Interviewer: A cysteine from the Cys-Gly-Ala-Cys motif lies at one edge of this site, on a thioredoxin domain-containing protein from Gammaproteobacteria. The binder is a nanobody, numbered sequentially rather than by an antibody scheme.

The target is MRMRFPVLTQFDFHHRLAETPGTALVLFTAPGCGACRRMRAALAALAPEHPEWRIFEVDAGQDLALTREFEVFHLPGLFLYRGGRYHAALEVASIPARVEAAVDALSAQPPEEAP

The starting nanobody is QVQLVESGGGLVQAGGSLRLSCAASGNISDIYDMGWYRQTPGSQRELVATIFMSPDTPAGNTNYVDSVKGRFTISGDNAKNTVYLQMSSLKPEDTAVYYCNLYQLSDTSPGKGDYWGQGTQVTVSS

The two are predicted to dock like this:
Amino acid sequence: MRMRFPVLTQFDFHHRLAETPGTALVLFTAPGCGACRRMRAALAALAPEHPEWRIFEVDAGQDLALTREFEVFHLPGLFLYRGGRYHAALEVASIPARVEAAVDALSAQPPEEAP
Amino acid sequence: QVQLVESGGGLVQAGGSLRLSCAASGNISDIYDMGWYRQTPGSQRELVATIFMSPDTPAGNTNYVDSVKGRFTISGDNAKNTVYLQMSSLKPEDTAVYYCNLYQLSDTSPGKGDYWGQGTQVTVSS
């Protein structure tokens, strides 16, 4: 089983994100989700090229409270935080270049309203 | 799109047992959370017990509200998209309407997959 990014739960999610400057990505996954494994691999490939990014996971199969809060109905869920605040949801193919381009494009836009 | 059929509620004496069941039918994703919430008049629905359902992880993670730990057990039958709540050592404070819930984590279906049953009354007499 591949190593996961640091896992957040309902008990530390909001605090940890609020104290994280710059760009943070949050990946919602669950066991048995092939698309989740592909997105994790894409982020793992990008992480060395972006040492300033912080990448976190939420286990949607364990933390239903966060999953319901973010209205995640389709795994994987991927969200962008900037400057400790919710910025956007990413709907993008699990290809490193496409993820990178989506982060750049969304970062240039005003923040969306959190779910 | 998804229908939930609840059964097993009723009237029972304190210290007794009941078994609730909830069968889901329709267009159900391979990955979903399913379980039971309860509500008394004038209160919000509260989580009672949930179980993660996945073909690759049989009988996955369970969650319980603290007040039922050790007394209630949730279990699932992935082949039938059915969950059961075995309720033992029942107390009058367990009296409530119990609602089945299914929360889809589908990667293919559009829209929001948060489905609720009509509820079943559980009454525990002292």
């Amino acid at each position: 089983m591949r190593m996961r990014f640091p896992v957040l739960t309902q008990f530390d999610f909001h605090h940890r994100l609020a104290e994280t400057p710059g760009t943070a990505l949050v990946l919602f996954t669950a066991p048995g989700c092939g698309a989740c494994r592909r997105m994790r691999a894409a982020l793992a490939a990008l992480a060395p090229e972006h040492p300033e990014w912080r990448i976190f996971e939420v286990d949607a199969g364990q933390d239903l409270a966060l999953t319901r809060e973010f209205e995640v109905f389709h795994l994987p869920g991927l969200f962008l935080y900037r400057g400790g605040r919710y910025h956007a949801a990413l709907e993008v193919a699990s290809i490193p270049a496409r993820v990178e381009a989506a982060v750049d494009a969304l970062s240039a836009q005003p923040p969306e309203e959190a779910p | 799109q998804v229908q939930l059929v609840e059964s097993g509620g009723g009237l029972v004496q304190a210290g007794g047992s009941l078994r609730l069941s909830c069968a889901a039918s329709g267009n159900i994703s391979d990955i979903y959370d399913m379980g039971w919430y309860r509500q008394t008049p004038g209160s919000q629905r509260e989580l009672v017990a949930t179980i993660f359902m996945s073909p690759d992880t049989p009988a996955g993670n369970t969650n319980y509200v603290d007040s039922v730990k050790g007394r209630f057990t949730i279990s699932g039958d992935n082949a039938k998209n059915t969950v059961y709540l075995q309720m033992s050592s029942l107390k009058p404070e367990d009296t409530a309407v119990y609602y089945c819930n299914l929360y889809q984590l589908s990667d293919t279906s559009p829209g929001k997959g948060d489905y609720w049953g009509q509820g079943t009354q559980v009454t525990v007499s002292s």

How do they meet?

Designer: The nanobody's CDR3 runs along the target's loop from Glu71 to Leu75 and the helix bearing Leu64, Thr67 and Arg68. CDR1 and CDR2 reach toward the target's Pro31 and Cys33. Every structure and outcome here comes from computation, with no assay behind it.

Interviewer: The binder's Asp107, in CDR3, only grazes the target's His74 and Leu75. Might D107E be expected to bind more poorly?

Designer: No, it should bind better, and it becomes the baseline. Glu107 rests against the target's Cys33 and hydrogen-bonds to the Gly34 backbone, while the binder's Ser106 gains a backbone bond with Leu75. These new anchors may help, though they need not depend on the longer side chain.

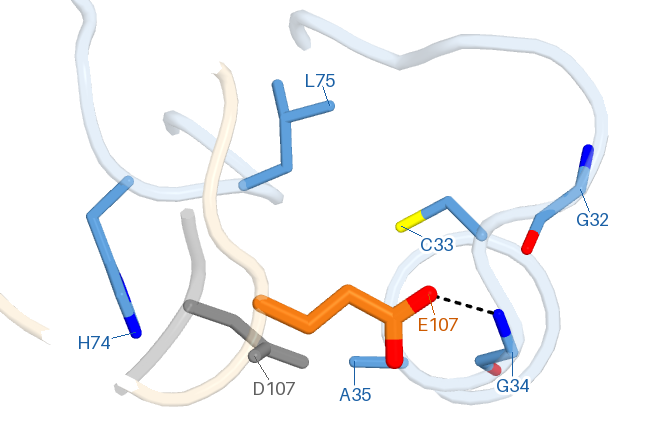
D107E near the target's Cys33 and Gly34, with the old side chain gray, the new one orange and target residues blue. Each close-up shows one of several predicted models, with close polar atoms joined by dashes; the discussion ignores those that don't recur across predictions.

Interviewer: The binder's Asp56 touches the target's Gly32, and its Asp114 forms a salt bridge with Arg68 while leaning on Phe73. Suppose D56N/D114E were introduced?

Designer: Binding would probably weaken. Asn56 has no stable partner, and Glu114 keeps the salt bridge but leaves Phe73. Either loss could be responsible.

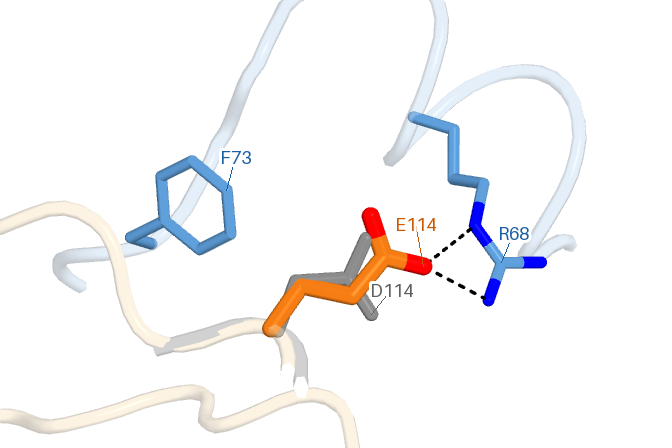
D114E beside the target's Arg68 and Phe73.

Interviewer: Tyr103, in CDR3, lies against the target's Leu64, Thr67, Arg68, Val72 and Phe73, hydrogen-bonding to the backbones of Thr67 and Val72. Would Y103E make the binder better?

Designer: Probably not; it looks far worse, and no reliable complex emerges. Glutamate presumably cannot replace the ring's packing, and would put a charge among hydrophobic side chains.

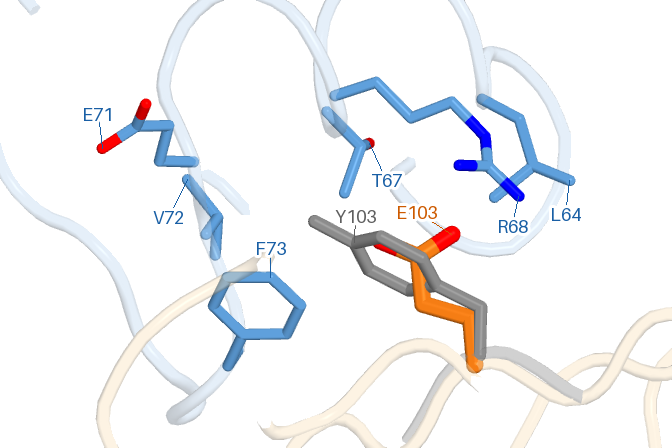
Y103E laid onto the baseline pose, among the target's Leu64, Thr67, Arg68, Val72 and Phe73.

Interviewer: The binder's Ser106 pairs backbone to backbone with the target's Phe73 and Leu75, and its Gly113 just brushes Phe73. What affinity change is expected for S106D/G113Q?

Designer: A large predicted decrease. Asp106 keeps the bond to Phe73 but loses the one to Leu75, and Gln113 still hardly meets Phe73. The added charge or the loss of a flexible glycine might disturb CDR3; this mutant cannot separate them.

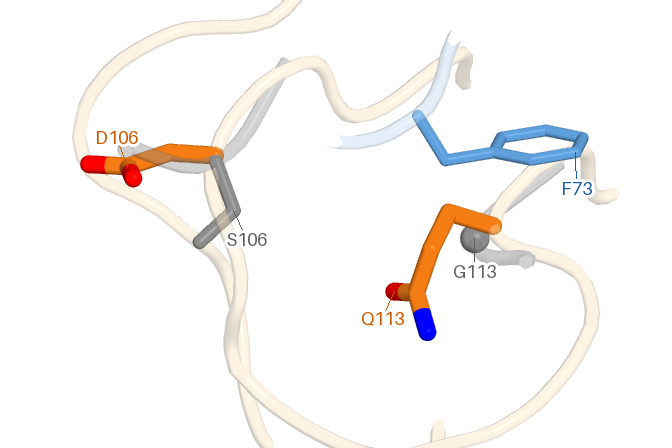
S106D/G113Q beside the target's Phe73.

Interviewer: Phe52, in CDR2, covers the target's Ala30, Pro31 and Gly61, while the binder's Asp114 holds Arg68 and Phe73. Might F52I/D114G be expected to bind more poorly?

Designer: Yes, much poorer binding is expected, with no trustworthy placement of the nanobody. A flat ring and a salt bridge disappear together, so the blame cannot be divided.

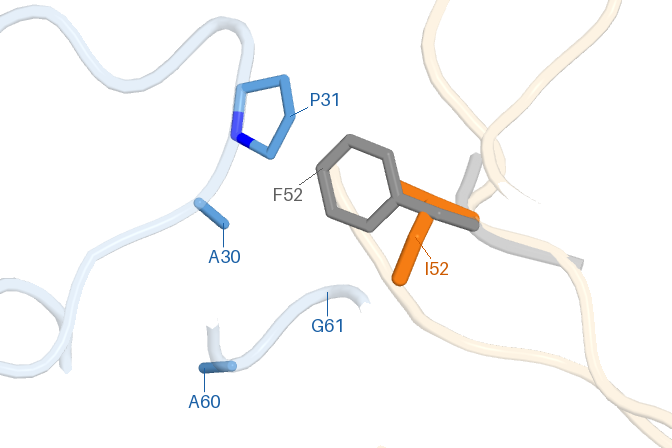
F52I laid onto the baseline pose, near the target's Ala30, Pro31 and Gly61.

Interviewer: Back to the binder's Tyr103, wedged between the target's helix and loop. Suppose it became glycine, Y103G?

Designer: Binding would probably weaken drastically, and the docking becomes uncertain. Glycine adds no charge, so losing the tyrosine's packing and hydrogen bonds seems damaging enough by itself.

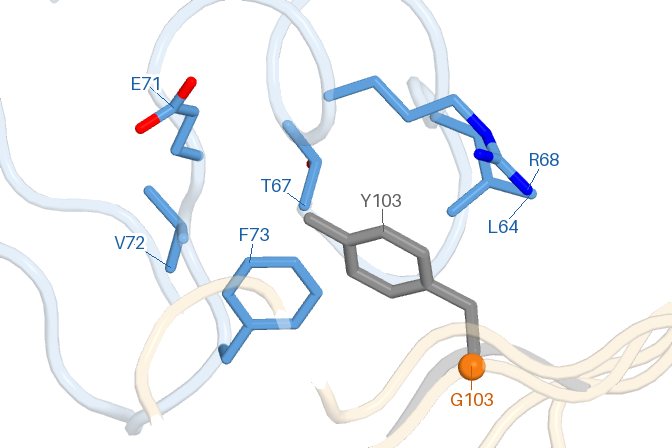
Y103G laid onto the baseline pose, facing the target's Leu64, Thr67, Arg68, Val72 and Phe73.

Interviewer: Would D114P, replacing the binder's partner for Arg68 and Phe73, make it better?

Designer: Probably not; it looks far worse, with no dependable binding mode. Proline cannot pair with the target's arginine, and its rigid ring may also distort the base of CDR3.

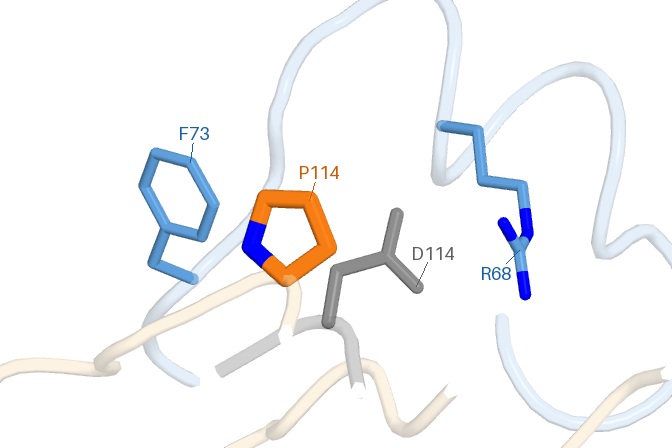
D114P with the target's Arg68 and Phe73.

Interviewer: What change is expected for F52M, at the binder's ring over Ala30, Pro31 and Gly61?

Designer: A predicted decrease in affinity. Met52 retains only Pro31. Elsewhere the binder's Asp33 picks up the target's Gly61, and its Asn61 leaves Gln62. A broad, flat ring likely covers these small residues better than a flexible chain does.

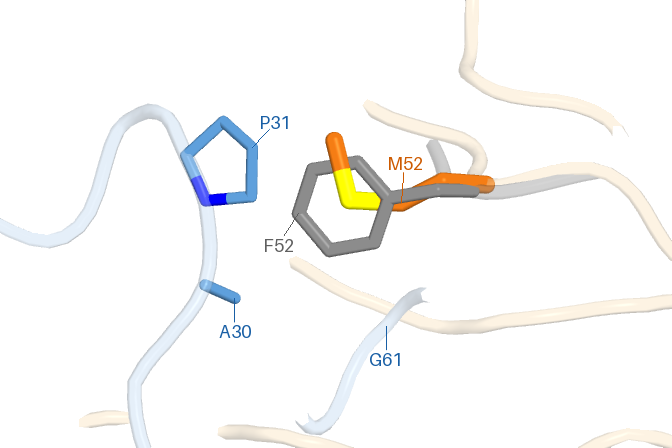
F52M near the target's Ala30, Pro31 and Gly61.

Interviewer: Asp33, in CDR1, sits against the target's Leu64. Might D33V be expected to bind more poorly?

Designer: No, it should bind better, and the baseline now carries D107E/D33V. Val33 touches both Leu64 and Gly61, although the binder's Asn61 loses Gln62. A nonpolar side chain plausibly suits the leucine better than a carboxylate, which is costly to strip of water.

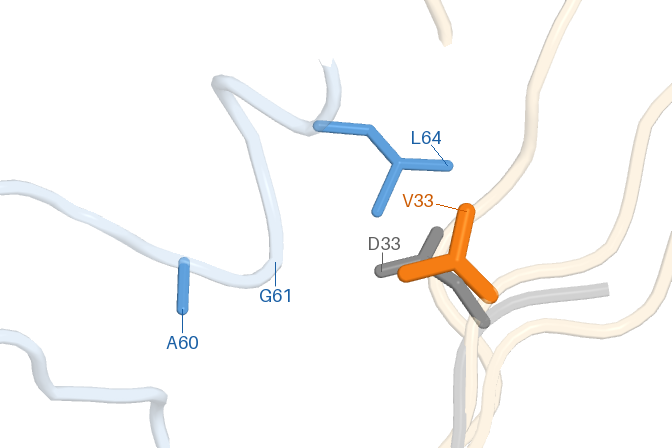
D33V against the target's Gly61 and Leu64.

Interviewer: The binder's Leu105 contacts the target's Ala60 and Leu75, near where Tyr103 bonds to Thr67 and Val72. Suppose Y103W/L105V were introduced?

Designer: Binding would probably weaken sharply. Trp103 keeps the packing and adds Glu71, but loses the hydrogen bond to Thr67. Val105 no longer reaches Ala60, while the binder's Gly111 gains a backbone bond to His74. The bulkier ring may fit poorly, or valine may leave a gap.

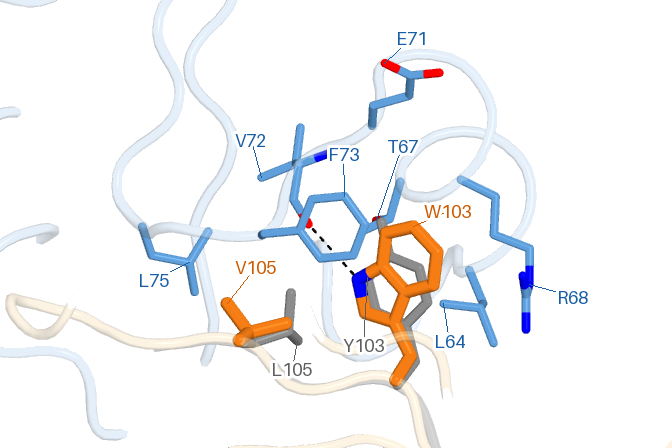
Y103W/L105V among the target's Leu64, Thr67, Glu71, Val72, Phe73 and Leu75.

Interviewer: Ser54, in CDR2, has no lasting target contact in this baseline. Would S54N make the binder better?

Designer: Probably not; it looks unchanged, so the baseline stays. Asn54 hydrogen-bonds to the target's Pro31 backbone, and the binder's Thr62 backbone bonds to Gln62. Such bonds may merely replace ones with water.

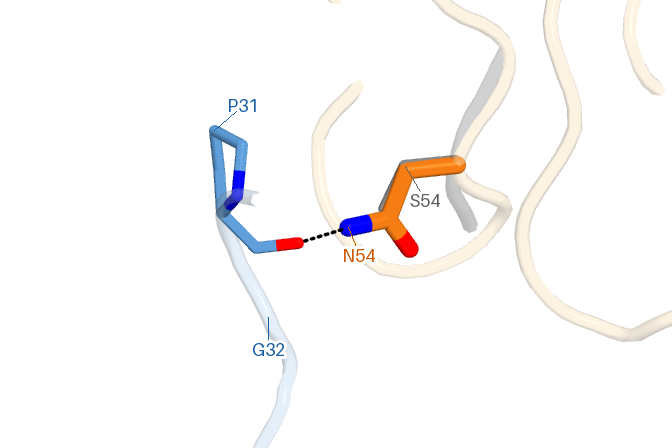
S54N beside the target's Pro31 and Gly32.

Interviewer: And the expected affinity change for L105F, at the binder's contact with Ala60 and Leu75?

Designer: None to speak of is predicted, and leucine remains. Phe105 keeps both partners and adds Thr67 and Phe73, while the binder's Glu107 slips off Ala35. There seems to be room for a ring, but little reward.

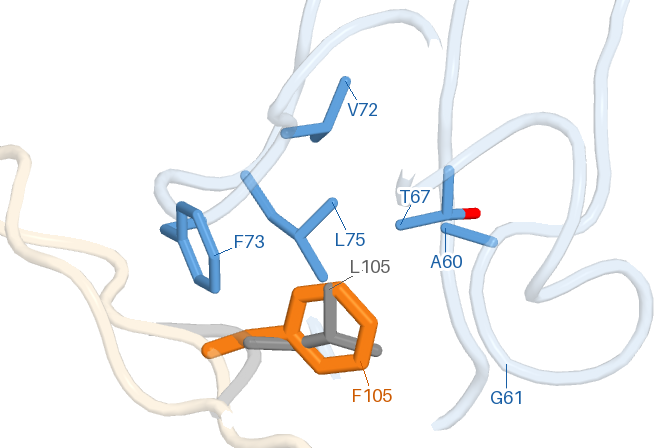
L105F among the target's Ala60, Thr67, Phe73 and Leu75.

Interviewer: The binder's Glu107 currently touches the target's Cys33 and Ala35 and bonds to the Gly34 backbone. Might the reversal, E107D, be expected to bind more poorly?

Designer: No, binding should be similar, and glutamate stays. Asp107 gives up Ala35 but holds Cys33 and Gly34. With Val33 present in the binder, either acid apparently reaches, so length alone doesn't explain the earlier gain.

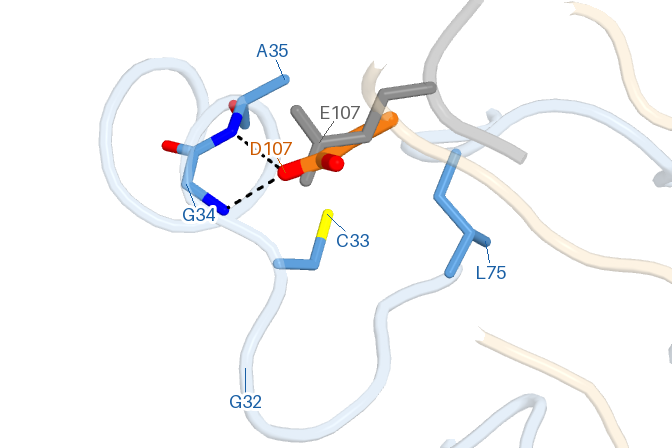
E107D near the target's Cys33, Gly34 and Ala35.

Interviewer: The binder's Ser106 has its backbone bonds to Phe73 and Leu75, and its Lys112 forms a salt bridge with the target's Glu71 while resting on Phe73. Suppose S106F/K112R were introduced?

Designer: Binding would likely improve, and both mutations join the baseline. Phe106 preserves the backbone pairing and lays its ring on His74. Arg112 keeps the lysine's partners, and the binder's Gly111 gains a backbone bond to His74. Either the new ring or arginine's flat, charged tip could be helping.

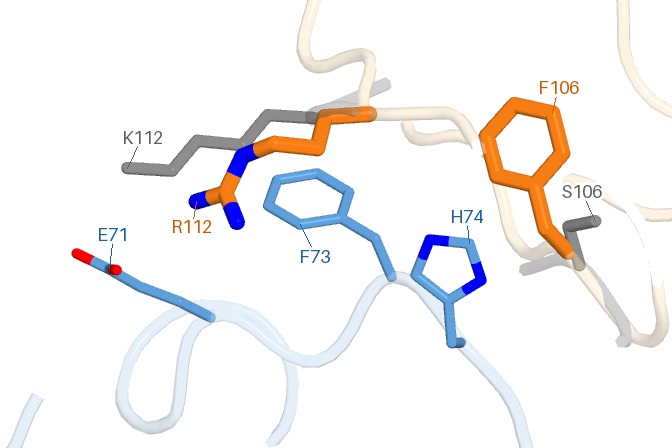
S106F/K112R along the target's Glu71, Phe73 and His74.

Interviewer: Met53, in CDR2, makes no consistent target contact, while Phe106 has that backbone pairing and His74. Would M53F/F106S make the binder better?

Designer: Probably not; it looks unchanged, so neither mutation is kept. Phe53 finds no steady partner, and Ser106 keeps the backbone bonds without packing on His74. Meanwhile the binder's Ile31, Ser54 and Asp56 gain contacts with the target's Cys33, Pro31 and Gly32, respectively. The ring at 106 may be dispensable, or those gains may offset its loss.

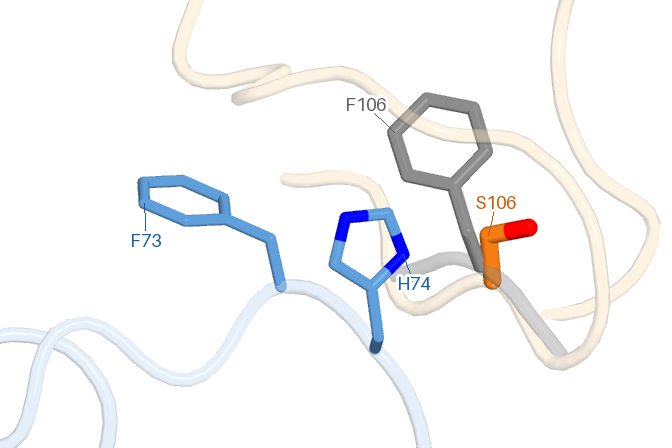
F106S beside the target's Phe73 and His74.

Interviewer: Which design comes out best overall?

Designer: D33V/S106F/D107E/K112R, which is predicted to bind far better than the starting nanobody and has a confidently modelled interface.

Its sequence is QVQLVESGGGLVQAGGSLRLSCAASGNISDIYVMGWYRQTPGSQRELVATIFMSPDTPAGNTNYVDSVKGRFTISGDNAKNTVYLQMSSLKPEDTAVYYCNLYQLFETSPGRGDYWGQGTQVTVSS

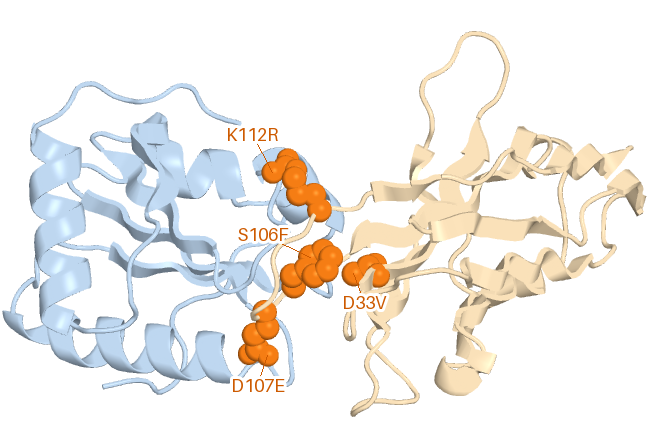
The final complex, with the target pale blue, the binder pale orange and side chains that differ from the start as orange spheres.

Interviewer: What does this target want from a binder?

Designer: The predictions favor tyrosine at binder position 103, between the target's helix and loop, and phenylalanine at 52, over Ala30, Pro31 and Gly61. They favor valine over aspartate at 33, against Leu64, and accept leucine or phenylalanine at 105. Position 106 pairs its backbone with Phe73 and Leu75, as either serine or phenylalanine.

Around that core, they favor aspartate at 114 for the target's Arg68, a positive residue at 112 for Glu71, and an acid at 107 near Cys33 and Gly34. They argue against removing the ring at 52 or 103 and against proline at 114, with caution over Y103W/L105V, S106D/G113Q and D56N/D114E, whose mutations appear only in pairs. Extra contacts alone do not guarantee better predicted binding.